A single tyrosine is the only aromatic residue in a largely helical site on the target, a DUF4351 domain-containing protein from Actinomycetes. The binder is a 68-residue minibinder with three helices.

Target sequence: MRSRPLTPQARITLLLLKIAAGNAQLADDLNTWADDLRAILDRGDGIDDFVALVTYIENVGETPTDELHRLFAKLGPEAEEAYMTTADMLRAEGRVATVLQQLSLKFGPLPQTTVDAVQNASAEQLEAWTARVLTADTLDEVLR

Starting binder: MSPEEVRLIRREARRLGRRNPRFVLRAAEIFIEEYARQRDGDDEEDRELDRQIAKLKRERRKARRRLA

Folding the sequences together gives this model.
Amino acid sequence: MRSRPLTPQARITLLLLKIAAGNAQLADDLNTWADDLRAILDRGDGIDDFVALVTYIENVGETPTDELHRLFAKLGPEAEEAYMTTADMLRAEGRVATVLQQLSLKFGPLPQTTVDAVQNASAEQLEAWTARVLTADTLDEVLR
Amino acid sequence: MSPEEVRLIRREARRLGRRNPRFVLRAAEIFIEEYARQRDGDDEEDRELDRQIAKLKRERRKARRRLA
Repeated sequence: MRSRPLTPQARITLLLLKIAAGNAQLADDLNTWADDLRAILDRGDGIDDFVALVTYIENVGETPTDELHRLFAKLGPEAEEAYMTTADMLRAEGRVATVLQQLSLKFGPLPQTTVDAVQNASAEQLEAWTARVLTADTLDEVLR
Repeated sequence: MSPEEVRLIRREARRLGRRNPRFVLRAAEIFIEEYARQRDGDDEEDRELDRQIAKLKRERRKARRRLA
């Protein structure tokens, strides 16, 4: 029995899974990527798919950030802005995870208030807190 | 879609579920829908697709718990 062609979202998701497994490279067909990404963005709930897709690309680290930026810039200024906003959010999430890991390694299990504070922190606060973790004697000294 | 690709989808959904539960949630949704769309009335193929749907539903539930 012959298989039907995959939907754009299935095709791009399968490619990402192959990249994660080490079985494919991101830049094999930029035109196919652009068309599939545009189709995802044009769906009524496409932003959730876009965020999930960008999250995955950033987490696997297979393509340099500049190359991803250029890819989304080719799709137009709205796609480029969505990528930049999503990329900043993912970078912030990574910084939060790192700070929480550092704090828990140094001070043990963290109170939920500390976890909430770190999760809601600005980029500037997270940078300051990362610097203080090495020298602070208490959680309060880090988070001041 | 090849049998190797179907196995890869489930294996990676299981492997990535702890670190990337948002992606796994969405990937499982996409392939649950895709497998349902691929049904064509061949009883043997449809049963295999249904088995794979059930496996992806388990991965989807695990990802949902991690995001809660």

Every structure, and every gain, loss or neutral effect, is a computational estimate rather than a measurement. Each variant carries substitutions in the binder and is compared with the baseline, the best design so far.

The first substitution is R to F at position 26, in helix 2, where arginine pairs with target D49, touches A52 and lies near the like charge of R43. The variant ranks far worse. No reliable pose emerges, so a lost salt bridge or an ill-fitting ring are only possible causes.

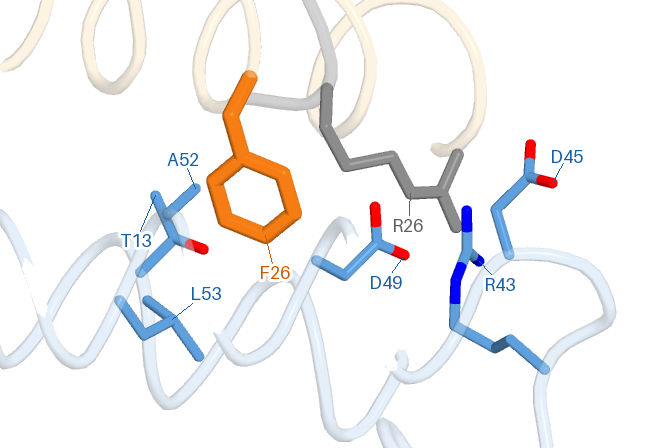
R to F at position 26, with the old side chain gray, the new orange and target residues, including R43, D49 and A52, blue. Here and below, any dashes link polar atoms that lie close in one sampled model; the text goes by what most predictions agree on, which may be fewer bonds.

L to F at position 8 is paired with I to A at position 30. The leucine rests on target L17 and K18, the isoleucine on Q9 and A10. The modelled interface deteriorates sharply. The binder cannot be placed with confidence, and the two effects cannot be separated.

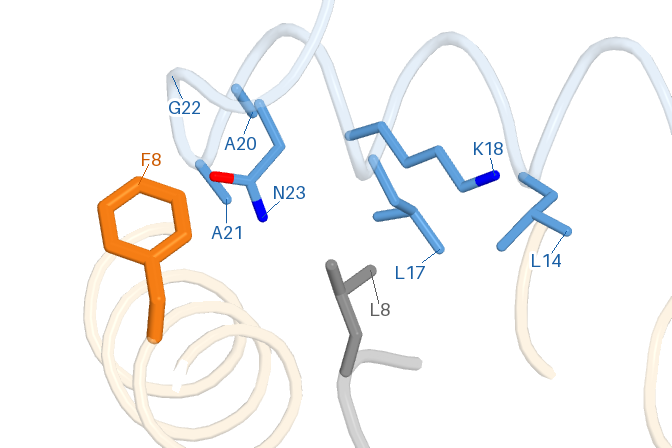
L to F at position 8, laid onto the earlier pose, near target L14, L17 and K18.

N to S at position 20 and E to I at position 45 alter a loop residue grazing target N59 and a helix 3 residue touching target M1. This pair greatly underperforms in silico, leaving no dependable structure to explain why.

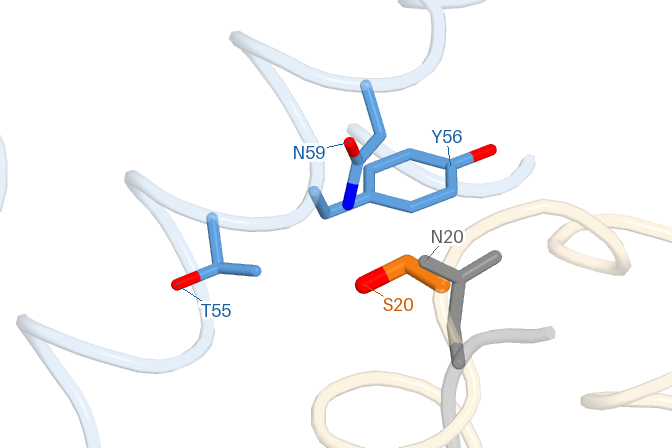
N to S at position 20, near target T55, Y56 and N59.

L to M at position 8 revisits the helix 1 contact with target L17 and K18. The ranking is essentially unchanged. Methionine keeps both contacts, apparently serving as an equivalent nonpolar group, and is not adopted.

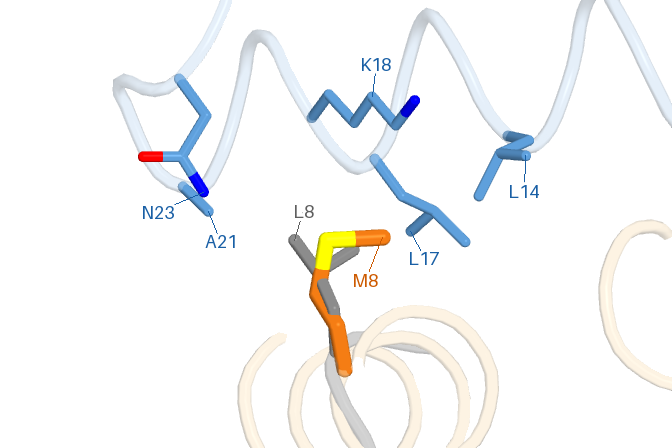
L to M at position 8, near target L17 and K18.

I to V at position 9 shortens a side chain lying against target L14 and L17. It is predicted to weaken binding. Valine reaches only L17, suggesting that the extra carbon helps cover this hydrophobic patch.

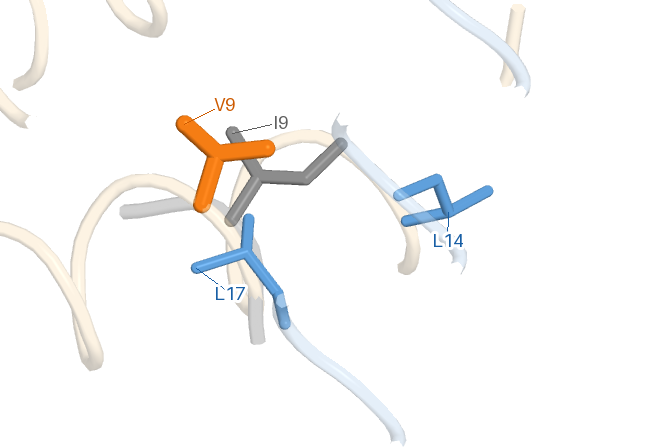
I to V at position 9, near target L14 and L17.

L to D at position 8 replaces the leucine on target L17 and K18 with an acid. This is predicted to destabilize the complex severely. No trustworthy pose results; plausibly, a short charged group suits this nonpolar contact poorly despite the nearby lysine.

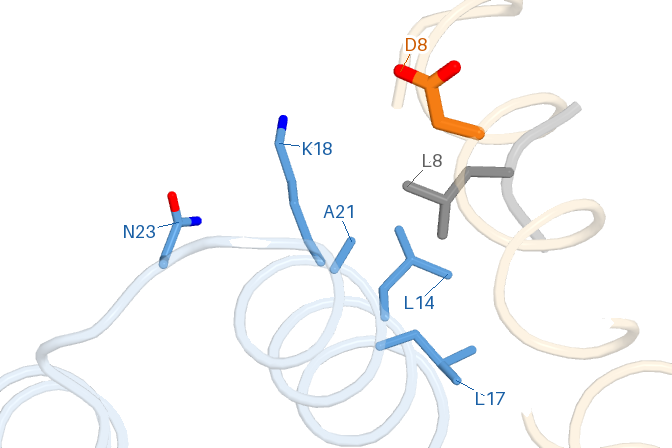
L to D at position 8, near target L17, K18 and A21.

L to F at position 8 returns, now with A to L at position 13. The original leucine touches target L17 and K18, while the alanine has no steady partner. The variant ranks better and becomes the baseline. Binder F8 adds target L14, and binder L13 reaches target L17, which binder I9 relinquishes. Elsewhere, binder N20 gains a hydrogen bond to target N59, and binder E33 a salt bridge to target R43. Broader hydrophobic coverage probably helps, although neither substitution earns the credit alone. Since phenylalanine can fit here, suspicion for its earlier setback shifts toward the alanine at position 30.

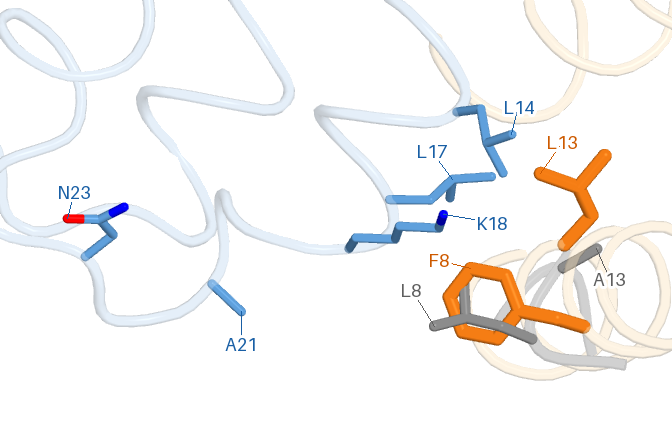
L to F at position 8 and A to L at position 13, near target L14, L17 and K18.

R to Q at position 26 accompanies F to L at position 31. The arginine now forms salt bridges with target D45 and D49, and the phenylalanine spans target A10, T13, L14 and L17. Predicted binding weakens greatly. Glutamine retains only target A52 and leucine only T13, so either loss could contribute.

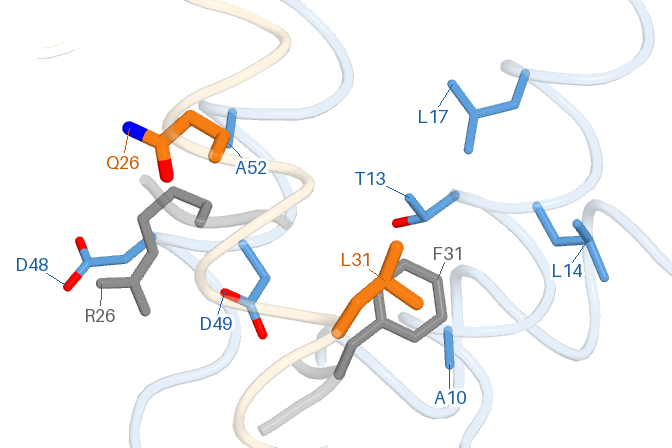
R to Q at position 26 and F to L at position 31, near target T13, L14, D49 and A52.

R to Y at position 22 comes with F to I at position 23. The arginine touches target A52 and pairs with E93; the phenylalanine meets target T13, L17 and Y56. The variant ranks far worse. Tyrosine merely brushes A52 and isoleucine keeps only Y56, which likely loosens the start of helix 2.

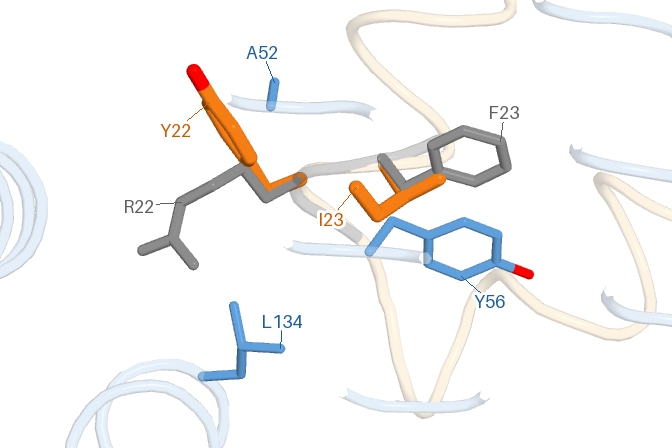
R to Y at position 22 and F to I at position 23, near target A52 and Y56, with the old binder laid onto the new pose.

E to L at position 45 changes a residue that scarcely reaches target M1. The modelled interface holds level, and the baseline stays. Leucine does settle against M1, but contact with a presumably mobile terminus may be worth little.

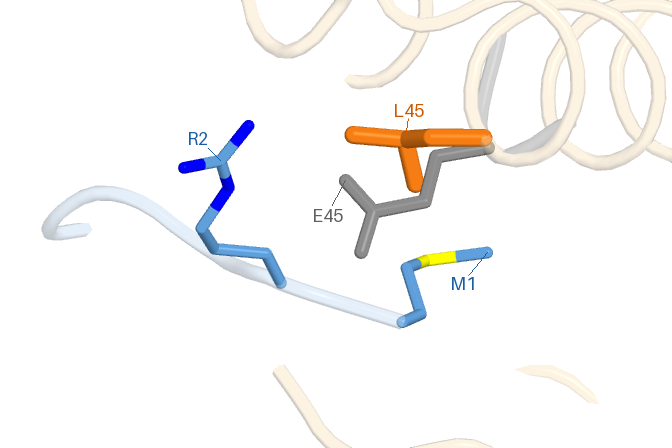
E to L at position 45, near target M1 and R2.

L to Q at position 13 and F to H at position 31 make two residues more polar. Both originally touch target L17, and the phenylalanine also covers A10, T13 and L14. The pair underperforms in silico. Glutamine finds no stable contact and histidine keeps only T13, consistent with a surface that prefers nonpolar partners.

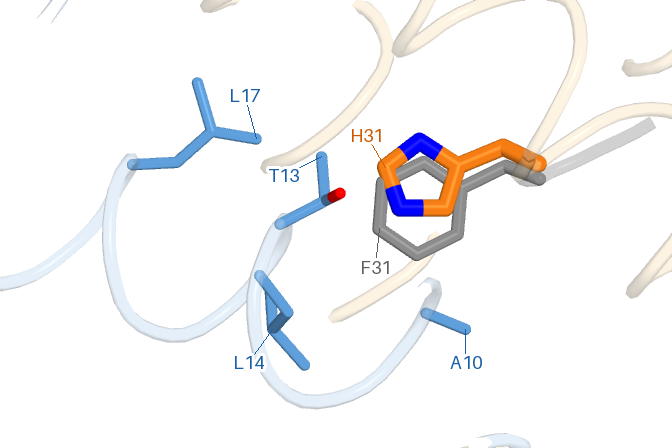
F to H at position 31, near target A10, T13, L14 and L17.

R to H at position 19 is combined with E to D at position 34. The arginine skims target N59, while the glutamate lies against target L6 and A10 and hydrogen-bonds to the side chain and backbone of T7. The variant ranks about the same and is not kept. These contacts all persist, so the shorter acid appears sufficient.

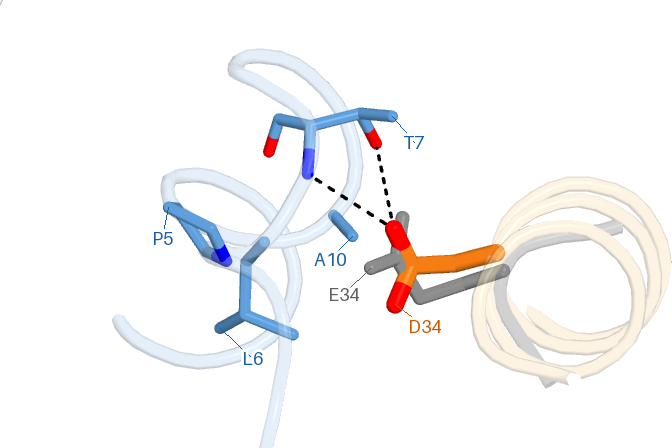
E to D at position 34, near target L6, T7 and A10.

E to F at position 12 and E to H at position 34 replace one glutamate in marginal contact with target L17 and another bonded to target T7. Together they are predicted to destabilize the complex strongly. No credible pose is found. Losing the carboxylate at T7 may be responsible, but so may the new ring at position 12.

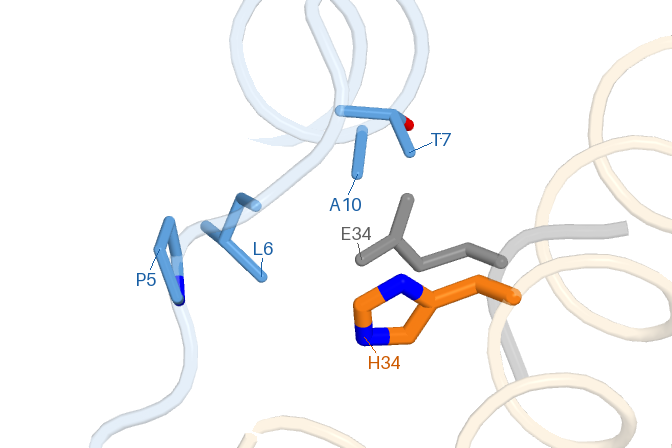
E to H at position 34, near target P5, L6, T7 and A10.

R to M at position 22 joins F to L at position 31, changing the partner of target A52 and E93 and the ring over target A10, T13, L14 and L17. The modelled interface deteriorates greatly. Methionine hardly meets A52, and leucine again holds only T13. Every replacement of binder F31 thus accompanies a decline, suggesting that the ring matters, though none isolates it.

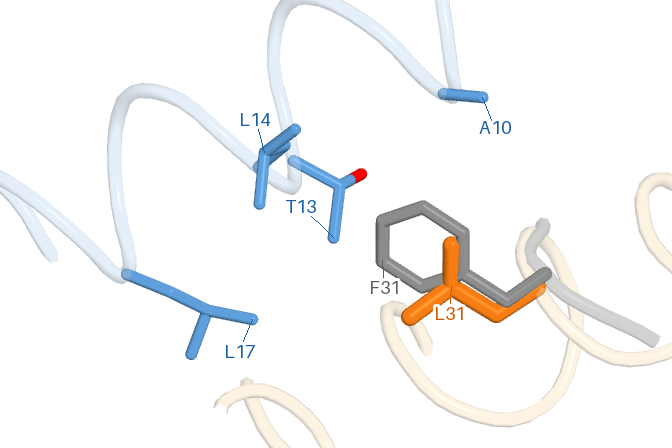
F to L at position 31, near target A10, T13, L14 and L17.

E to D at position 33 and E to L at position 45 involve the salt bridge to target R43 and the faint contact with target M1. The computed effect is neutral, and neither is retained. Aspartate loses the bridge while leucine rests on M1. As that leucine is neutral alone, the bridge seems dispensable.

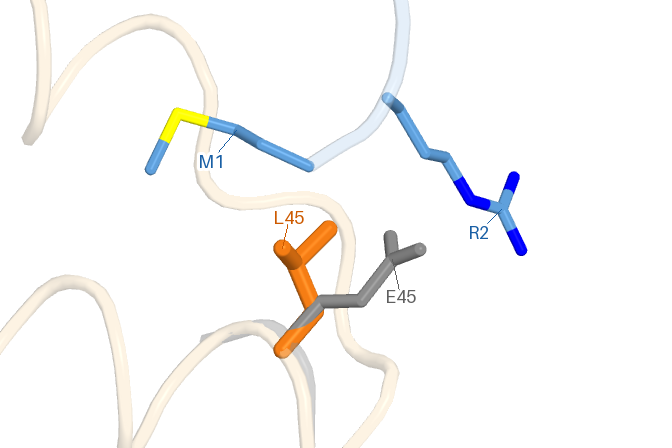
E to L at position 45, beside target M1 and R2.

R to L at position 26 exchanges the arginine that pairs with target D45 and D49 and touches D48 and A52. The modelled interface improves, and this variant becomes the baseline. Leucine lies against target R43 and D49, and binder I30 also reaches R43, although binder L13 loses target L17. Removing a positive charge near R43 may permit packing that outweighs the salt bridges. Phenylalanine also removes that charge yet ranks far worse in the starting design, so shape or background probably matters too.

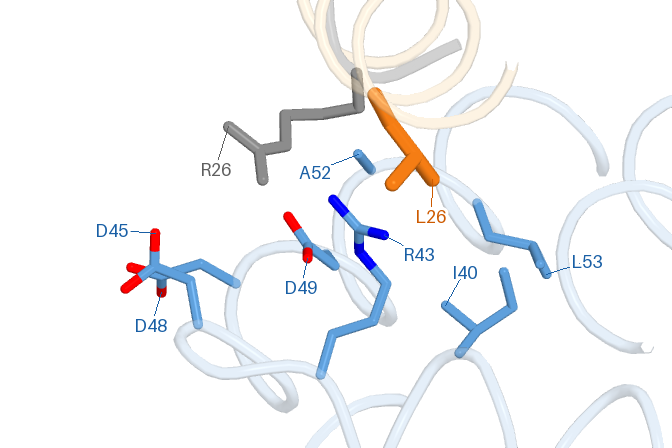
R to L at position 26, near target R43, D45, D49 and A52.

M to E at position 1 is tested with L to F at position 16. The methionine touches target L6 and shares a backbone hydrogen bond with R2; the leucine meets target Y56. The pair is predicted to weaken binding greatly. Glutamate only grazes target S3, while phenylalanine adds target A20 and V60, and binder N20 loses its bond to target N59. A released terminus or crowding by the ring could explain the decline.

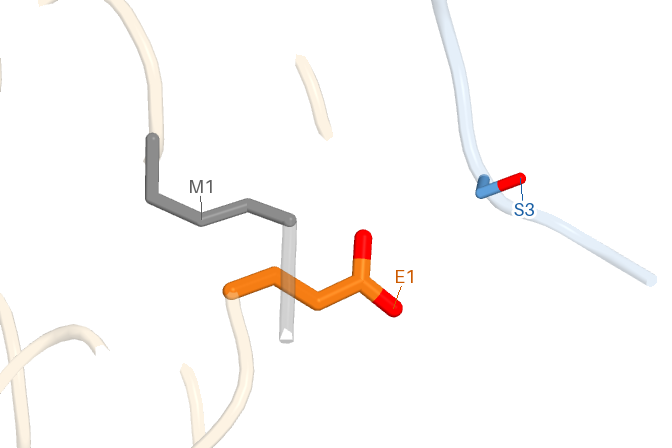
M to E at position 1, near target S3, with the old binder laid onto the new pose.

The best design overall carries L to F at position 8, A to L at position 13 and R to L at position 26. It ranks far better than the start, and its interface is predicted with confidence.

Final binder: MSPEEVRFIRRELRRLGRRNPRFVLLAAEIFIEEYARQRDGDDEEDRELDRQIAKLKRERRKARRRLA

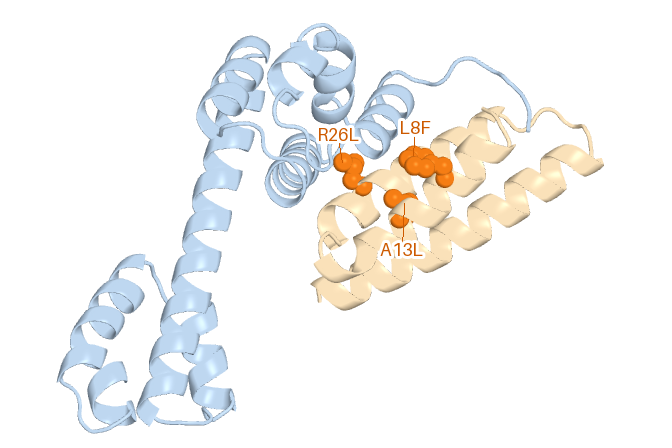
The final complex, with the target pale blue, the binder pale orange and side chains that differ from the start as orange spheres.

The predictions favor broad nonpolar coverage of target A10, T13, L14, L17 and Y56, supplied by binder F8, I9, L16, F23, I30 and F31. Single substitutions argue against aspartate at position 8 and shortening at position 9. Paired substitutions suggest, less firmly, keeping phenylalanine at 23 and 31, isoleucine at 30, methionine at 1 and leucine at 13, although final contacts do not explain that leucine's value. Beside target R43, binder position 26 does best with leucine, even at the cost of salt bridges.

Around this core, the predictions favor retaining an acid of either length at position 34 for target T7, and tentatively asparagine at 20 for target N59 and arginine at 22 beside target A52. Positions 19, 33 and 45 appear more permissive. The changes to avoid are chiefly those that shrink the hydrophobic core or make it polar, while added aromatic bulk at positions 12, 16 and 26 finds no support.